The surface this nanobody covers is a stretch of loops and neighbouring helices, mixing aromatic, aliphatic and charged side chains. It belongs to the target, an ABC-2 type transport system ATP-binding protein from Lewinellaceae.

Target sequence: MVVRNLTRSFGTMPVLRGVDLDLPAGTVHGIVGHNGAGKTTLFRCLAGLLDCRGDIQPRPAEVRTRIGFLPTDPSFPSYVTGWEYLKLCCAARQLPTEDFADQNLFDLPLDRYAEDYSTGMKKKLALFGLLVQQNDLYLLDEPFNGVDIQSNLLMQALLRRLRERGKTVLLSSHVFAGLRENCDAISVLRDGRIERTVSPDAYDSLEKELRDYVVGARLDRLRID

Starting nanobody: QVQLVETGGGLVQAGGSLRLSCAASGNIDSILTYGWYRQAPGKQRELVAAIDVAGFTFYADSVQGRFTISRDNAKNAVYLQMNSLTPEDTAVYFCNANNADLFRPAPVPEYWGQGTQVTVSS

The predicted pose of the binder on its target:
């Protein structure tokens, strides 16, 4: 996927201000940025859920049925069980319904309404739905946030499996440590733009730079009179 | 805002048919999914059928083969054709709309109609 000069505003408030991003097939790529940097808006544009200006190749409308999107806080239709949600995911790809009990690696209570799941369980169900759809591109917005340690380890193993299968993954975090062990490259999103992209040999220096910037910026905003 | 108005409910004998209609009005251009839900007395509301903008359909196991969901974009209407009705189909039927694909769990507005009563006599 290739993204050039991607912009999006809400009324007069610009959020994406010219994003350039190269996402090679078969890679795991990270986006790091603070809350409000535009990560979620970027992911929604790439998923085809939000209008935008600029160039995205391939166009999201042409590949909608091959893109899986995991939002930060998944939401499900009211009164839909986990089982019914997985059936919906299969139907959207014209795939046969399977016995998901054997594939329920997260041990979810599939007979319960998805809306009644915990935040972590909702994220697990949404991810399960993306996996049964057999997507080519996975857009994972804050996938580690609000999930326990065991589920995060399983998530990391799934990322490795997706890479081994030649799948493409873009994931975001506001915490660099969550990205560094999983990503082939990391891009810094700041103020609606990709500031730079680094490979693993620069992860240590970038993590230190980001830590020093965040601490300094937060202290400058603190008013102690 | 989106308004949904259901019509076509009523009393029918077992084995009979009904066609429910849902008229959508207001800010409907962003709607990606319509659904029919039902709630029997003393039971929880359940998904019956759904249709998205691409024409993909879903049916609950209890209605598969008997019910058909369809839409008419020119009339901004969604229909539920209910055949081979049984007393277990007795419920209030609700039209639902939202701005999400059926298979994408995005946090988007969800809209409900007031419901229409369907009663199937034995």

All structures here, and all verdicts on whether binding rises, falls or holds, are computed rather than measured. Mutations are always in the binder, and numbering is sequential along each chain, following no antibody scheme.

## Design 1: positions 104 and 110

Q: Compared with the starting nanobody, does mutating arginine 104 to threonine and glutamate 110 to aspartate improve predicted binding?

A: No, predicted binding declines. In the original CDR3, Arg104 hydrogen-bonds to the target's backbone at Ala47 and Arg64, and Glu110 to the target's Ser78. The mutant cannot be placed reliably, and neither shorter side chain can be blamed alone.

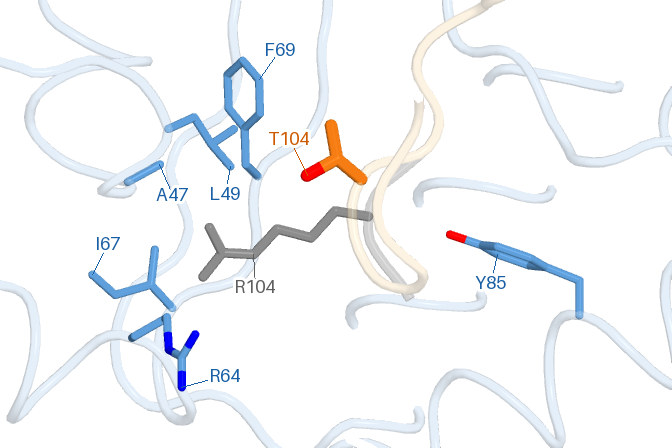
Arginine 104 (gray) to threonine (orange), with target residues in blue, including Ala47 and Arg64. The close-ups each come from a single predicted structure, whose polar contacts are dashed; the text goes by what most predictions agree on, which may be fewer bonds.

## Design 2: position 110

Q: Would skipping glutamate 110 to isoleucine mean missing a better binder?

A: No, binding is expected to decline. Isoleucine's side chain cannot hydrogen-bond to the target's Ser78, a plausible cause, though there is no dependable model of this complex.

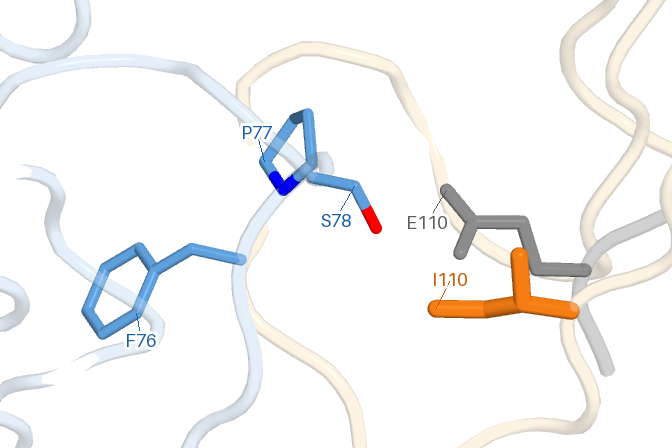
Glutamate 110 to isoleucine, beside the target's Pro77 and Ser78.

## Design 3: position 58

Q: Does phenylalanine 58 to leucine make a stronger or weaker predicted binder?

A: A far weaker one, by prediction. In CDR2, Phe58 rests against the target's helix residues Lys87 and Leu88. Leucine's placement is uncertain, but the result suggests that this spot needs a broad ring as well as hydrophobicity.

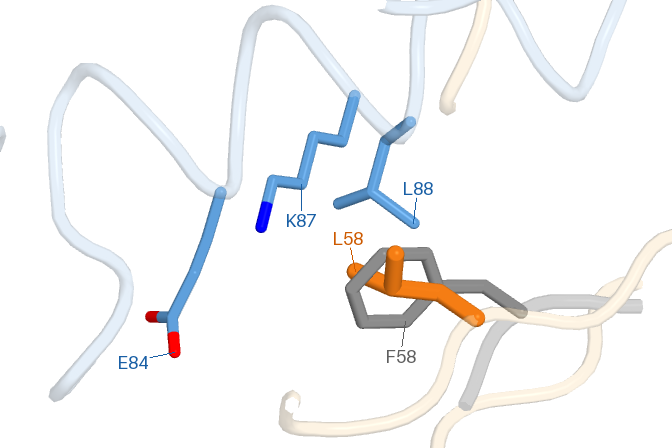
Phenylalanine 58 to leucine, near the target's Lys87 and Leu88.

## Design 4: positions 56 and 58

Q: Is binding better after mutating phenylalanine 56 to leucine and phenylalanine 58 to histidine?

A: No, it is computed to be worse. CDR2's Phe56 only grazes the target's Ala91, Ala92 and Gln94, so disturbed packing at position 58 is the likelier cause. The paired mutations and an uncertain bound structure leave this unproven.

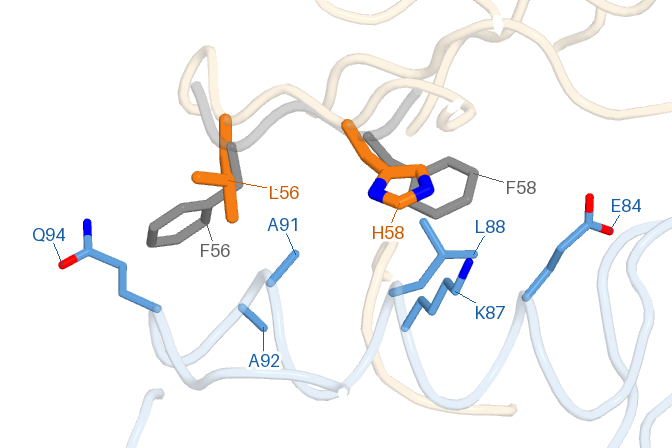
Phenylalanine 56 to leucine and phenylalanine 58 to histidine, with the target's Lys87, Leu88 and Gln94.

## Design 5: position 104

Q: Consider arginine 104 to methionine. Does it raise, lower or preserve binding?

A: It preserves predicted binding. Methionine gives up arginine's hydrogen bonds but lies against the target's Leu49 and Phe69 and removes a positive charge near its Arg64. The binder's Pro107 also meets the target's Ser75. Gains and losses may cancel, and the starting nanobody remains the best design so far.

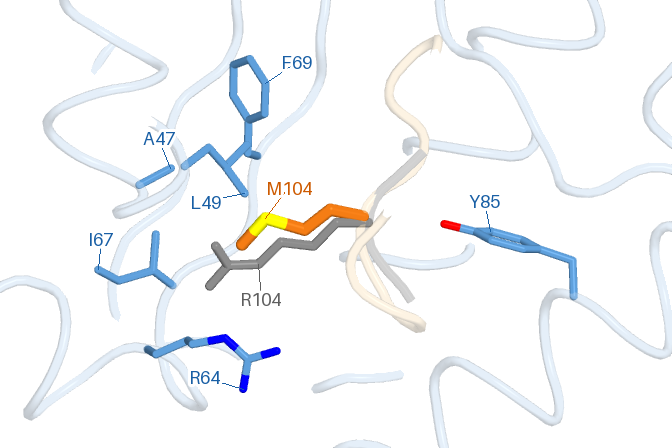
Arginine 104 to methionine, among the target's Leu49, Arg64 and Phe69.

## Design 6: position 100

Q: Against the best design so far, does alanine 100 to phenylalanine improve binding?

A: Yes, predicted binding improves greatly. Ala100 in CDR3 has no lasting contact, whereas the ring reaches the target's Ser75, Phe76, Pro77 and Tyr85. Covering this largely hydrophobic patch apparently outweighs losses elsewhere, including Gln44's hydrogen bond to the target's Tyr113. Phe100 is carried forward.

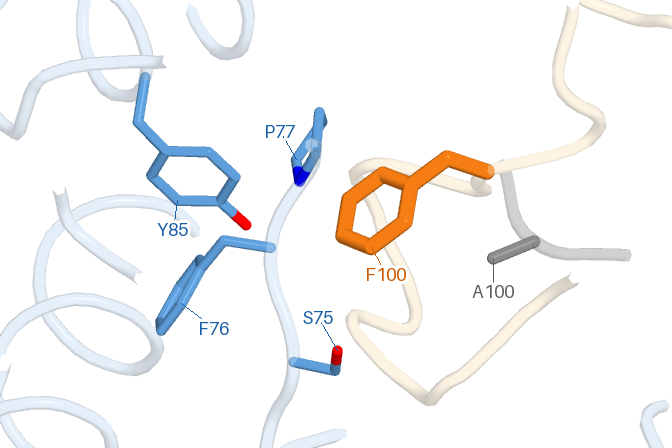
Alanine 100 to phenylalanine, with the target's Phe76, Pro77 and Tyr85.

## Design 7: position 100

Q: Would passing over phenylalanine 100 to lysine cost us a better binder?

A: No, modelled binding falls sharply. Lysine touches the target's Pro77 and hydrogen-bonds to its Phe76 backbone, but the ring's wider packing disappears. A flexible, charged side chain seems poorly suited here, and Phe100 stays.

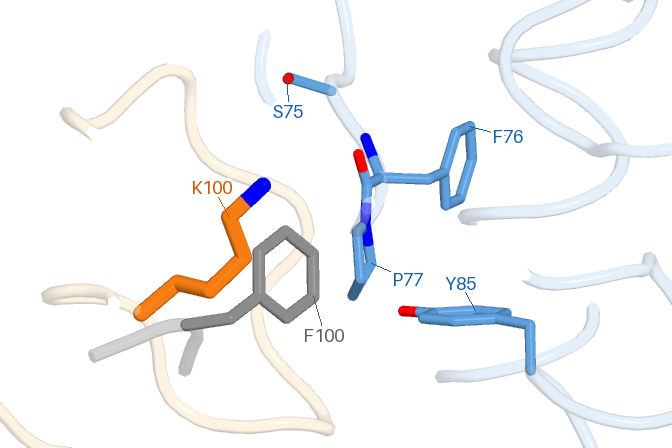
Phenylalanine 100 to lysine, beside the target's Phe76 and Pro77.

## Design 8: positions 104 and 110

Q: With arginine 104 to threonine and glutamate 110 to serine, is the binder stronger or weaker?

A: It is predicted to be far weaker. Thr104 still touches the target's Leu49 and Phe69 but loses arginine's hydrogen bonds to the target backbone, while Ser110 lets go of the target's Ser78. The binder's Phe100 also loses some packing. Either mutation, or both, could be responsible.

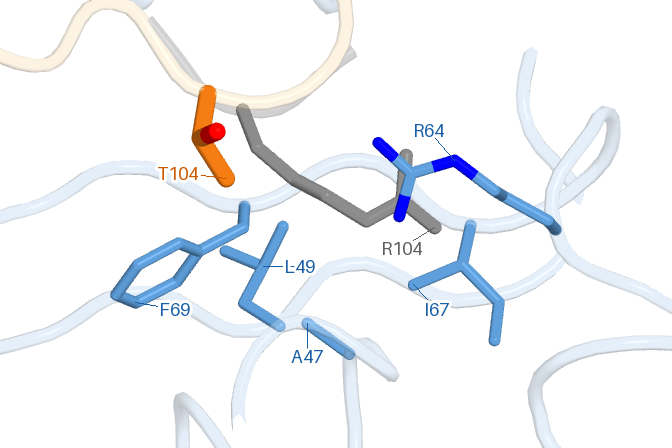
Arginine 104 to threonine, with the target's Leu49, Ile67 and Phe69.

## Design 9: position 101

Q: Is binding better after aspartate 101 to tyrosine, or not?

A: It is predicted to be worse. Asp101 in CDR3 forms a salt bridge with the target's Arg64, while tyrosine finds no steady partner. Losing that charge pair probably matters, and the binder's neighbouring Phe100 and Leu102 lose some packing too.

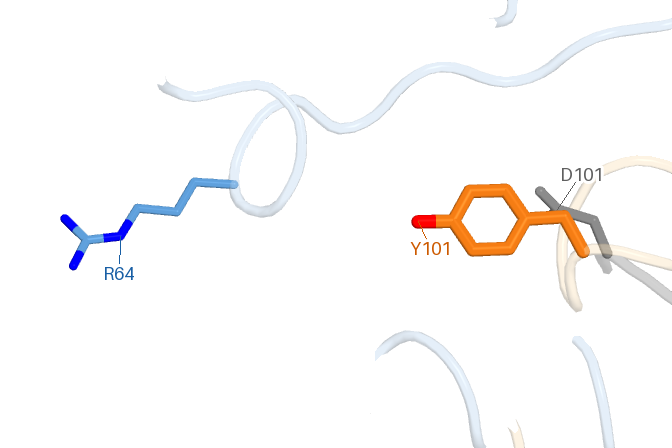
Aspartate 101 to tyrosine, near the target's Arg64.

## Design 10: positions 102 and 103

Q: Consider leucine 102 to phenylalanine with phenylalanine 103 to aspartate. Does binding rise, fall or hold?

A: Computed binding falls. In CDR3, Phe102 adds contact with the target's Pro77. Asp103 trades packing against the target's Thr65, Ala92, Arg93 and Gln133 for a salt bridge to Arg93 and a hydrogen bond to Gln133. These may not repay the cost of stripping water from a carboxylate.

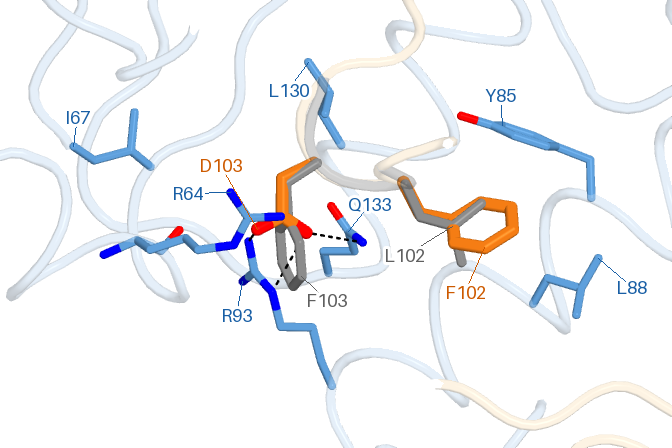
Leucine 102 to phenylalanine and phenylalanine 103 to aspartate, with the target's Tyr85, Arg93 and Gln133.

## Design 11: position 102

Q: Does leucine 102 to phenylalanine alone improve on the best design so far?

A: Yes, predicted binding improves. The ring keeps leucine's contacts with the target's Tyr85, Leu88 and Cys89 and extends to Pro77, probably filling the space better. Phe102 is kept, and the comparison points to Asp103 as the previous design's liability.

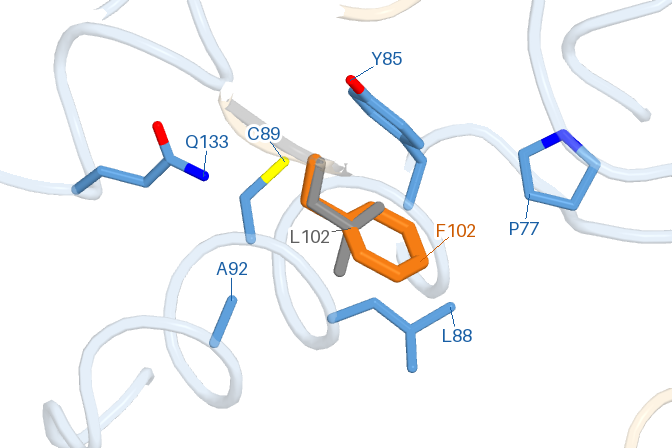
Leucine 102 to phenylalanine, among the target's Pro77, Tyr85 and Leu88.

## Design 12: position 103

Q: Would leaving out phenylalanine 103 to glycine mean overlooking a better binder?

A: No, it is expected to bind about equally well. Glycine loses all the ring's packing but keeps the backbone hydrogen bond to the target's Phe69. The contacts do not explain this tolerance, which suggests that aspartate's problem is its charge. Phe103 stays.

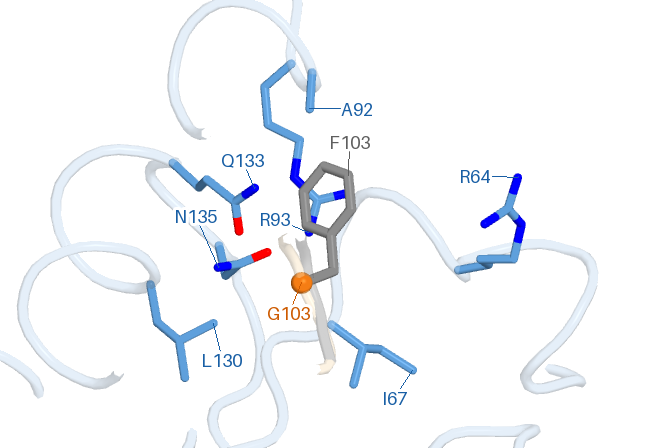
Phenylalanine 103 to glycine, near the target's Ala92, Arg93 and Gln133.

## Design 13: positions 56 and 106

Q: Which describes phenylalanine 56 to glycine with alanine 106 to isoleucine: a stronger binder or a weaker one?

A: A stronger one, by prediction. Gly56 gives up contact with the target's Gln94. In CDR3, Ala106 merely brushes the target's Ser75, whereas isoleucine settles against its Leu49, Phe69 and Pro71. That hydrophobic packing could explain the gain, but neither mutation is tested alone. Both are carried forward.

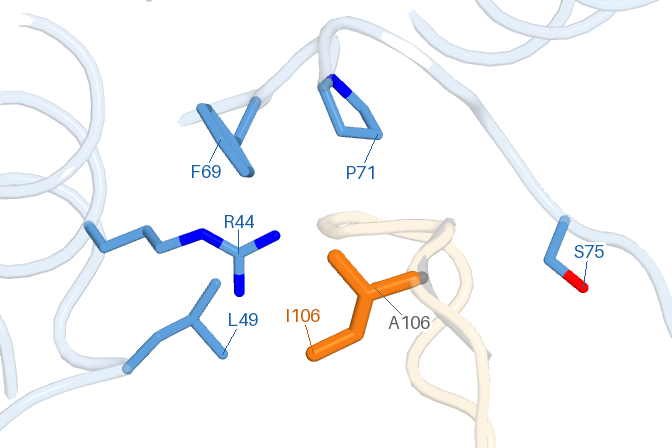
Alanine 106 to isoleucine, with the target's Leu49, Phe69 and Pro71.

## Design 14: position 100

Q: Is binding better after phenylalanine 100 to tyrosine?

A: No, predicted binding is essentially unchanged. Tyrosine keeps the ring's contacts and adds a hydrogen bond to the target's Ser75 backbone, which may merely replace one to water. Phe100 stays.

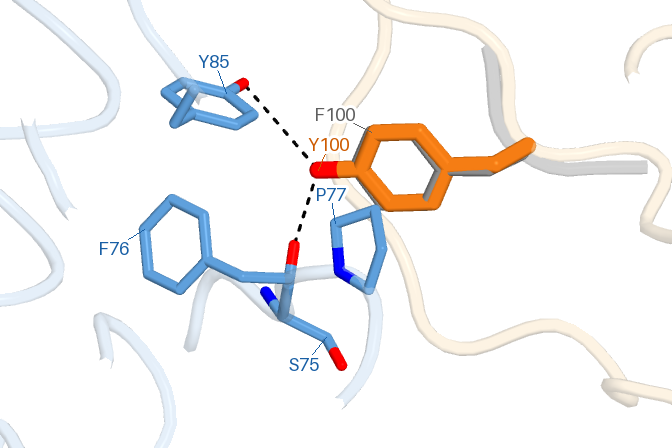
Phenylalanine 100 to tyrosine, beside the target's Ser75 and Tyr85.

## What this target wants

Design 13 is the best overall, predicted to bind far better than the start. It combines phenylalanine 56 to glycine, alanine 100 to phenylalanine, leucine 102 to phenylalanine and alanine 106 to isoleucine.

Final sequence: QVQLVETGGGLVQAGGSLRLSCAASGNIDSILTYGWYRQAPGKQRELVAAIDVAGGTFYADSVQGRFTISRDNAKNAVYLQMNSLTPEDTAVYFCNANNFDFFRPIPVPEYWGQGTQVTVSS

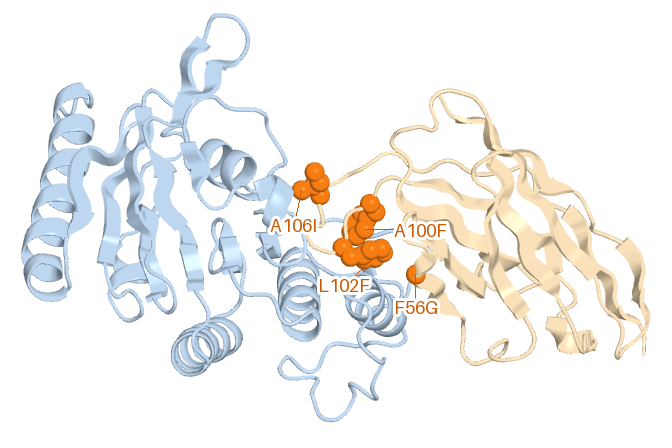
The final complex, with the target pale blue, the binder pale orange and the mutated side chains as orange spheres.

The predictions favor aromatic CDR3 residues against the target's Pro77 and Tyr85: phenylalanine or tyrosine at binder position 100, and phenylalanine at 102. They also favor Ile106, at least alongside Gly56, and keeping Phe58 against the target's helix, Asp101 opposite its Arg64 and Glu110 at its Ser78. Framework contacts, including Tyr37, Arg45 and Trp112 against the target's Tyr79, persist but are untested.

Binder position 103 tolerates glycine and 104 tolerates methionine, without predicted gain. The predictions argue against lysine at 100, aspartate at 103, leucine at 58, tyrosine at 101 and isoleucine at 110, and against shortening the side chains at 104 and 110 together.